The target is an antirestriction protein from Pasteurellaceae.

Target sequence: MSLHGFAYSLPRKVDFEINFTQRRQEPRKCFFEWHNNHDIHRWMAGCYDEKGGLCEAFLGYTLVLTEADLDALEFAIQSDFEYATEYAHDVELERERDLNFIKFARAEIAAGNTVYYDSW

Starting binder sequence: DIEEILDDTKDVLEFAQEAIEEYKREVEETGKPEPSEETDKILIQAENKLDSMKFMIEQRFEGMNEEEKAKMIEVLEALGEEAEKLNAIQ

Predicted structure:
């Protein structure tokens, strides 16, 4: 049973921070992926819920991550994530990988892009 | 794990193929080449899944052996064929 998470950037602003209006064939760039990272996904689902998302059983929602969101996620990665899953064999490497996501996502925002999370 | 990638690819290709078939049925029923709002969302999801799958394979490609690389080239071709079909929709 696999959980896939992906981070994308778009070179435009979007209309909503959750489930924003998408267009076909836009120049979205996938720049990061997670495989069975339940700490990340759980955090993202909580963030989605806090922004007004209502579908608990829903996979495949879109969630914009602002700089404030990345700050909160970075704190959670450093403080709360245990990486206690059969798929995470080296906790320190998994944490470092998630912190690299933060670095890459901040770079995308600094370049003027919208960063968002999607899973399936 | 190559088997998991193959299973995920199968799911993604099936989703994209079904989305394209739904679009075709809608065009037959309406006579219009522009998809409805609901069909447009499904087509966008198919685009995203194809892009995600391609990225996953590309991230892992250098670590594969020669047999696995040959198989992944076939997979990437199949993903690209569906992406081209999606790109042709107005």
């Amino acid at each position: 049973m696999s959980l896939h998470g992906f981070a994308y950037s778009l070179p435009r602003k979007v209309d909503f921070e959750i489930n924003f209006t998408q267009r076909r064939q836009e120049p979205r760039k996938c720049f990061f992926e997670w495989h069975n990272n339940h700490d990340i996904h759980r955090w993202m689902a909580g963030c989605y819920d806090e922004k007004g998302g209502l579908c608990e059983a829903f996979l495949g929602y879109t969630l914009v991550l602002t700089e404030a969101d990345l700050d909160a996620l970075e704190f959670a990665i450093q403080s709360d994530f245990e990486y206690a899953t059969e798929y995470a064999h080296d906790v320190e490497l998994e944490r470092e990988r998630d912190l690299n996501f933060i670095k890459f996502a901040r770079a995308e925002i600094a370049a003027g892009n919208t960063v968002y999370y999607d899973s399936w | 794990d190559i088997e998991e990638i193959l299973d995920d690819t199968k799911d993604v290709l099936e989703f994209a193929q079904e989305a394209i078939e739904e679009y075709k049925r809608e065009v037959e029923e309406t006579g219009k080449p522009e998809p409805s709002e609901e069909t447009d969302k499904i087509l966008i999801q198919a685009e995203n899944k194809l892009d995600s799958m391609k990225f996953m394979i590309e991230q892992r490609f250098e670590g594969m052996n020669e047999e696995e690389k040959a198989k992944m080239i076939e997979v990437l071709e199949a993903l690209g064929e569906e992406a081209e079909k999606l790109n042709a929709i107005q």

All structures and binding changes described here come from computational prediction, not from laboratory measurement.

The first trial makes the binder mutations D8E/D51E. In helix 1, D8 hydrogen-bonds to target H4, while D51 in helix 2 only grazes target R28. In terms of predicted binding, D8E/D51E makes the binder superior to the starting design, and both mutations are kept. E8 preserves the hydrogen bond, and E51 lightly reaches target Y8, R28, K29 and C30. The longer acids may span the gap more comfortably, though their contributions cannot be separated.

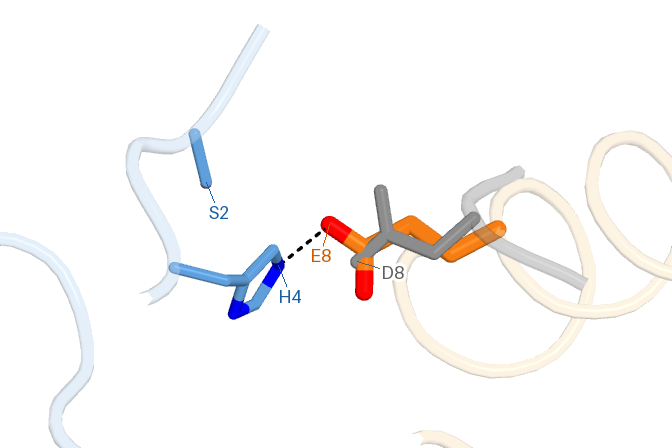
D8E beside target S2 and H4, with the old side chain gray, the new one orange and target residues blue. The close-ups each come from a single predicted structure, whose polar contacts are dashed; the description keeps to bonds found in a majority of the models.

F55D/R60Q alters helix 2, where F55 lies across the target strand from C30 to E33 and R60 forms a salt bridge with E33. Predicted affinity after F55D/R60Q stands far below that of the best design so far. Neither new residue holds a steady contact, so the loss plausibly reflects giving up both a broad nonpolar surface and a charge pair.

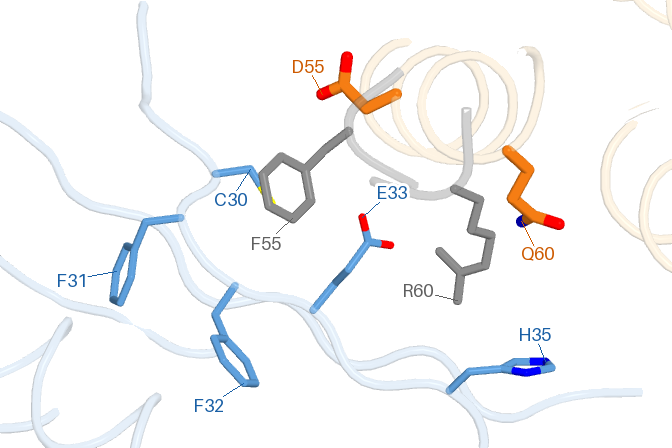
F55D/R60Q with target C30 to E33 and H35.

F55K/R60V replaces the same ring and salt-bridging arginine. This variant is likely to bind much less avidly than the best design so far. The model cannot place it reliably, so its contacts are unknown, but a positive charge at 55 apparently does not make up for what is removed.

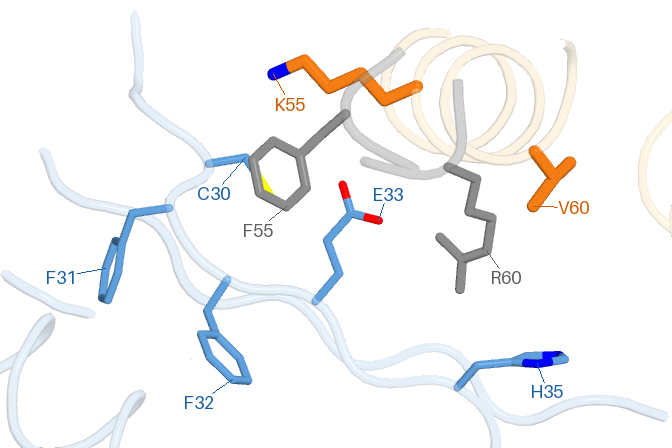
F55K/R60V with target C30 to E33 and H35.

In K41R/Q45I/S52G/I89L, binder K41 and Q45 start without stable contacts, S52 touches target F6 and W120 and hydrogen-bonds to Y8, and the I89 backbone bonds to target R24 and Q25. The set presumably makes the binder superior to the best design so far, and it is carried forward. R41 brushes target G60, I45 stays free, and L89 retains the Q25 bond. G52 sits lightly against target F6, Y8 and C30, while binder N48 gains a hydrogen bond to Y116 and E51 settles against Y8. Glycine may let the helix approach more closely, although no mutation is tested alone.

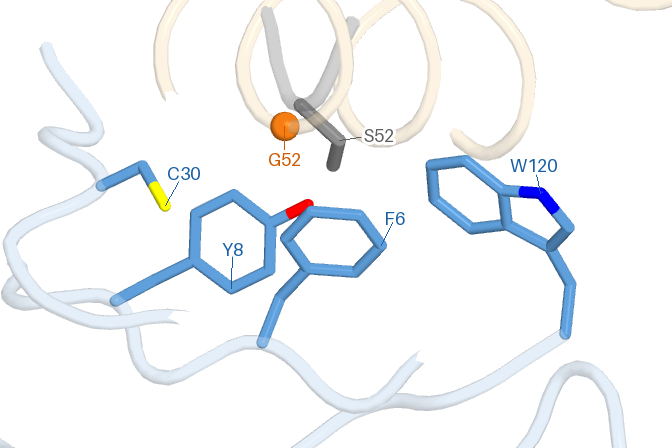
S52G with target F6, Y8, C30 and W120.

P35Y/G52V changes that glycine and a loop proline that skims target R24. Computed affinity falls far below that of the best design so far. Y35 hydrogen-bonds to R24 and V52 meets target F6, Y8 and W120, but binder D40 loses its R24 salt bridge and N48 its backbone bond to Y8. The added bulk may push helix 2 out of position.

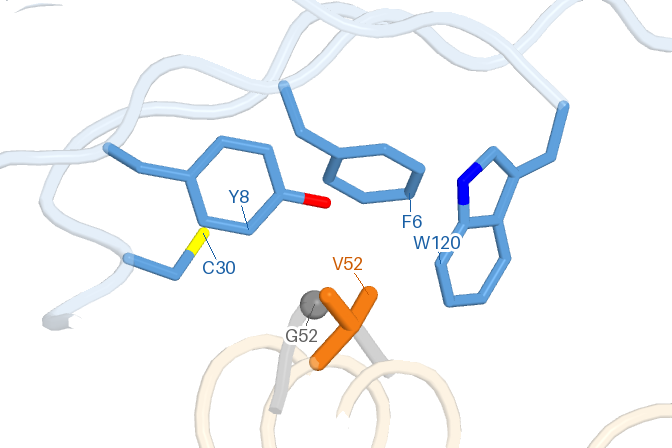
G52V with target F6, Y8, C30 and W120.

Before E4M/E51Y, binder E4 hydrogen-bonds to target S2 and H35, and E51 rests on Y8 and C30, bonding to the C30 backbone. The variant is expected to bind less avidly than the best design so far. M4 lies against target H4 and H35, and Y51 against R28. Both positions trade hydrogen bonds for packing, seemingly a poor exchange here.

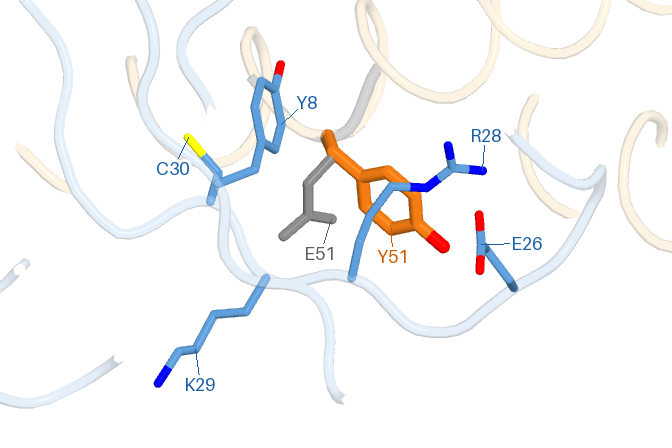
E51Y with target Y8, E26, R28, K29 and C30.

R41K/F55R replaces the arginine near target G60 and the ring covering C30 to E33. In terms of modelled binding, it leaves the binder greatly inferior to the best design so far. No dependable arrangement of the complex emerges. Losing the ring is the likelier cause, since earlier designs bind in the model with K41.

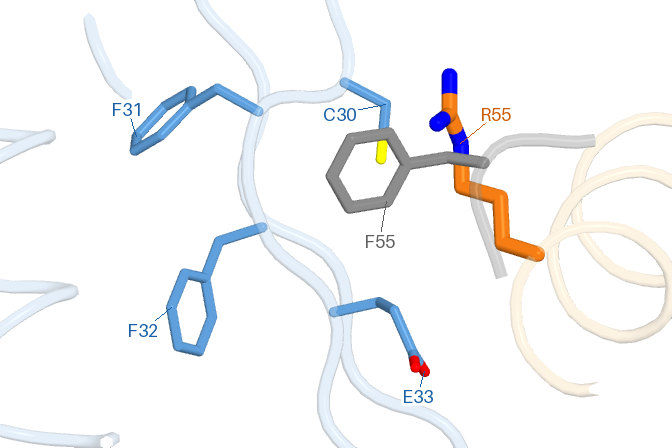
F55R with target C30 to E33.

E51D/G52P shortens the acid that contacts target Y8 and C30 and replaces the glycine facing F6 and Y8. Predicted affinity stands below that of the best design so far. D51 keeps the C30 backbone bond but loses the packing, P52 touches target F6, Y8 and W120, and binder N48 releases Y116. Proline may strain the helix and, like valine, crowd a close approach.

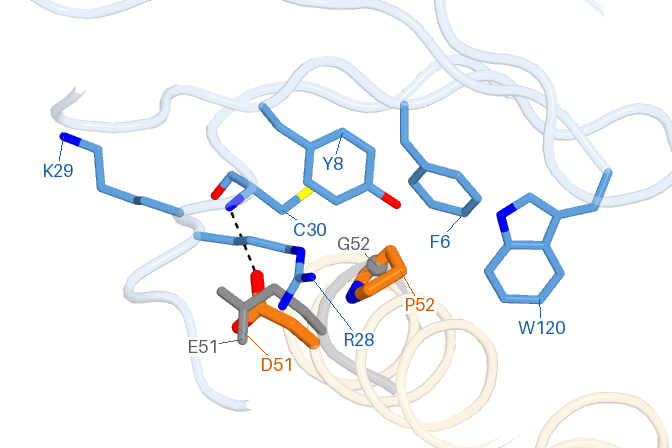
E51D/G52P with target F6, Y8, R28, K29, C30 and W120.

I44S/M56Q acts on helix 2, where I44 nestles against the target loop from Q22 to R24 and M56 touches target H4. The variant is likely to bind far less avidly than the best design so far. Q56 hydrogen-bonds to target H4, E33 and the W34 backbone, but S44 scarcely reaches R24, and binder E51 loses its C30 bond. The new polar contacts probably cannot offset weaker packing at the loop.

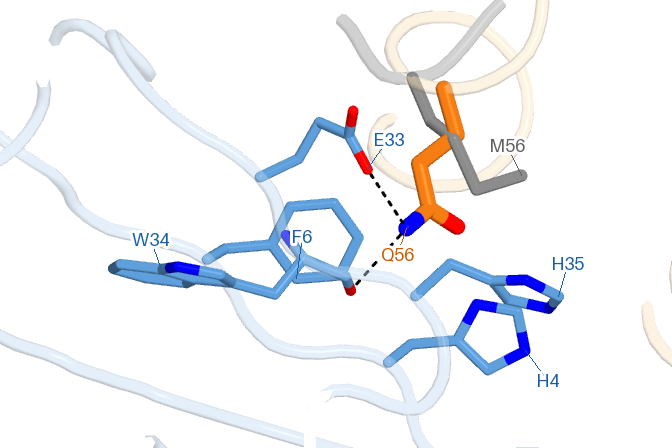
M56Q with target H4, F6, E33, W34 and H35.

E8Y/L86F replaces the glutamate bonded to target H4 and a helix 3 leucine whose backbone bonds to target Q25. It presumably makes the binder inferior to the best design so far. Y8 of the binder still touches H4 but bonds to the target S2 backbone instead. F86 keeps its Q25 bond, whereas binder N87 and L89 lose theirs, suggesting a looser hold on that loop.

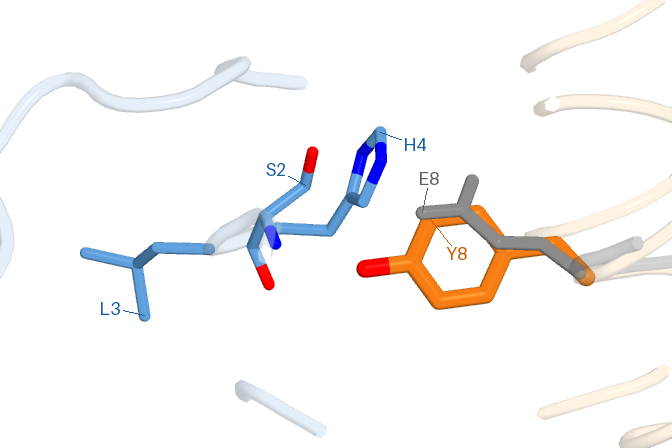
E8Y with target S2, L3 and H4.

E8R/I44L changes the same glutamate at target H4 and the isoleucine against Q22 to R24. Modelled affinity drops far below that of the best design so far. R8 still bonds to H4 and L44 touches the same loop residues, although binder E51 and L89 lose bonds to target C30 and Q25. These contacts do not readily explain so large a loss; reversed charge or altered branching could be responsible.

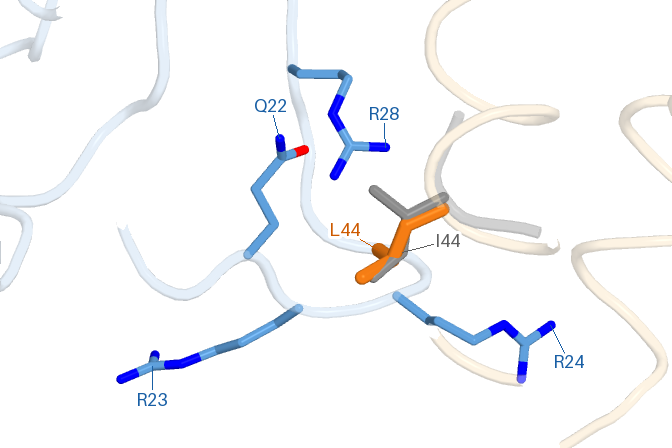
I44L with target Q22, R23, R24 and R28.

R41E/F55L reverses the charge near target G60 and replaces the ring spanning C30 to E33. The variant is predicted to bind much less avidly than the best design so far. E41 has no lasting contact, and L55 reaches only C30. Hydrophobicity alone thus seems insufficient at 55, where a broad, flat ring covers more of the strand.

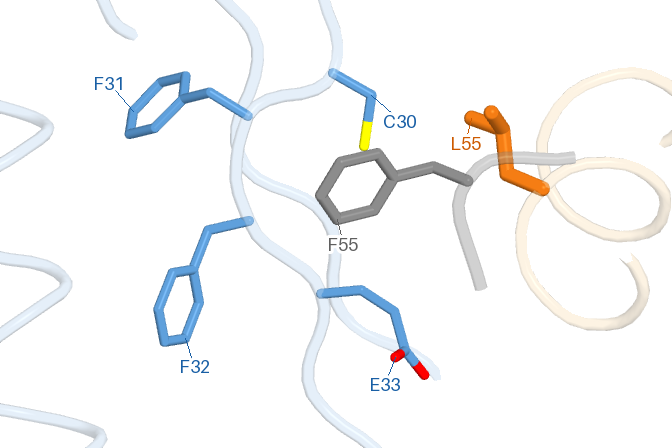
F55L with target C30 to E33.

In E38K/M56Y, binder E38 has no steady partner and M56 touches only target H4. In terms of predicted binding, the pair makes the binder superior to the best design so far, and both are retained. K38 remains out of contact, while Y56 lies against target H4, E33 and H35 and hydrogen-bonds to H35. Binder R41 also bonds to the G60 backbone, and M53 meets W120. Tyrosine, with its ring and polar tip, probably suits this histidine-lined patch, though K38 may contribute.

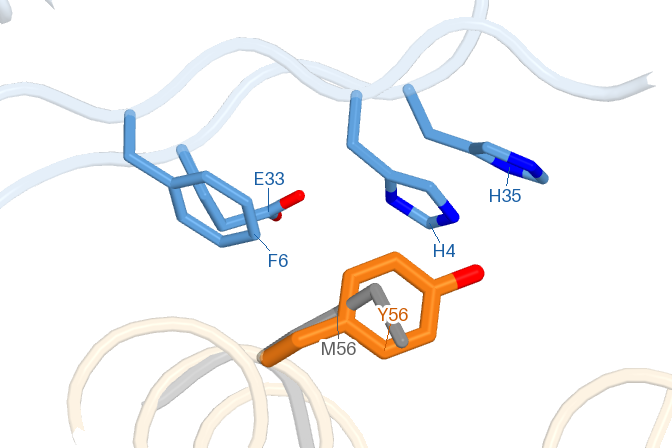
M56Y with target H4, F6, E33 and H35.

N87H/A88I alters helix 3, where the N87 backbone bonds to target Q25 and A88 just reaches it. Computed affinity stands below that of the best design so far. Those contacts persist, but binder Q90 and R41 lose their bonds to target R24 and G60. The larger side chains may shift the helix end without adding useful contact themselves.

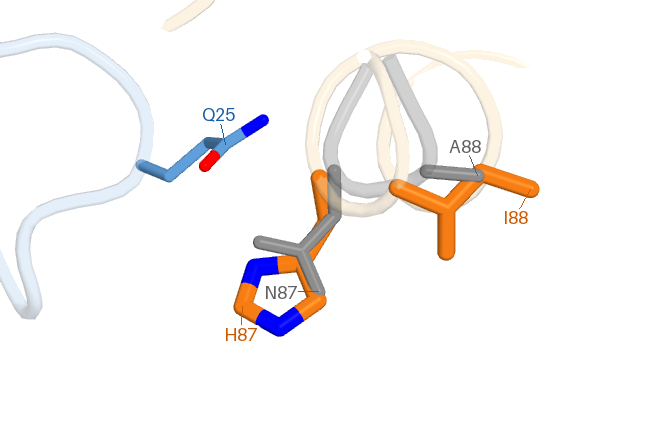
N87H/A88I with target Q25.

I44R/E51R replaces the isoleucine against target Q22 to R24 and the glutamate at Y8 and C30. The variant is likely to bind far less avidly than the best design so far. Its placement is too uncertain to assign contacts, but repulsion is plausible, as both arginines would face a region bearing target R23, R24, R28 and K29.

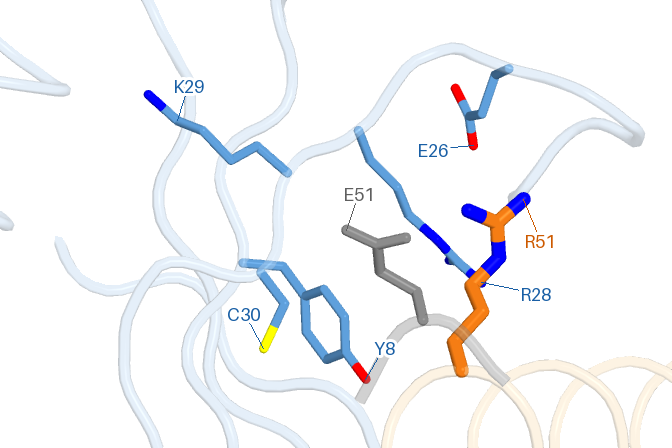
E51R with target Y8, E26, R28, K29 and C30.

E8R/L43S/K49R/Y56I changes binder residues that touch, respectively, target H4, R24, W120 and the H4, E33 and H35 patch. It presumably leaves the binder greatly inferior to the best design so far. R8 reaches H4 and W120, and R49 stays on W120, but S43 nearly loses R24 and I56 meets F6 and E33 without the H35 bond. Weakening both the loop and histidine contacts may explain the result.

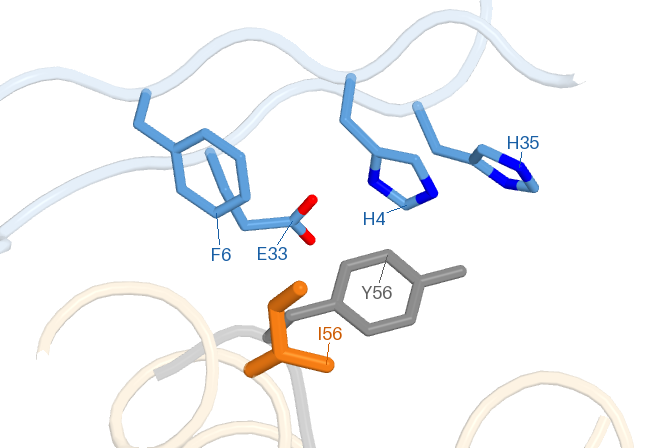
Y56I with target H4, F6, E33 and H35.

The best design overall is the one produced by E38K/M56Y. It carries D8E/E38K/K41R/Q45I/D51E/S52G/M56Y/I89L, has a confidently modelled interface, and is predicted to bind far better than the starting design.

Final binder sequence: DIEEILDETKDVLEFAQEAIEEYKREVEETGKPEPSEKTDRILIIAENKLEGMKFYIEQRFEGMNEEEKAKMIEVLEALGEEAEKLNALQ

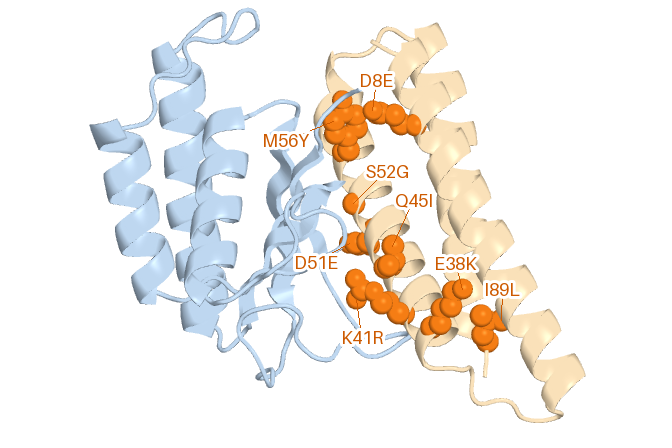
The final complex, with the target pale blue, the binder pale orange and side chains that differ from the start as orange spheres.

Against this target, the predictions favor an interface carried by binder helix 2, with the caveat that every mutation was tested alongside others. They favor phenylalanine at 55 over target C30 to E33, tyrosine at 56 beside H4 and H35, and glycine at 52 facing F6 and Y8. Binder R60 pairs with target E33, and N48 hydrogen-bonds to Y8, Q22 and Y116.

Along the target's basic loop, the preferred designs keep nonpolar L43 and I44, with acidic D40 and E47 paired to target R24 and R28, while the binder's C-terminal backbone holds R24 and Q25. Glutamates are favored at binder positions 4, 8 and 51 for hydrogen bonding. The predictions argue against charged or aliphatic replacements for F55, valine or proline at 52, substitutes for I44, arginine or tyrosine at 8 or 51, and added bulk near the end of helix 3.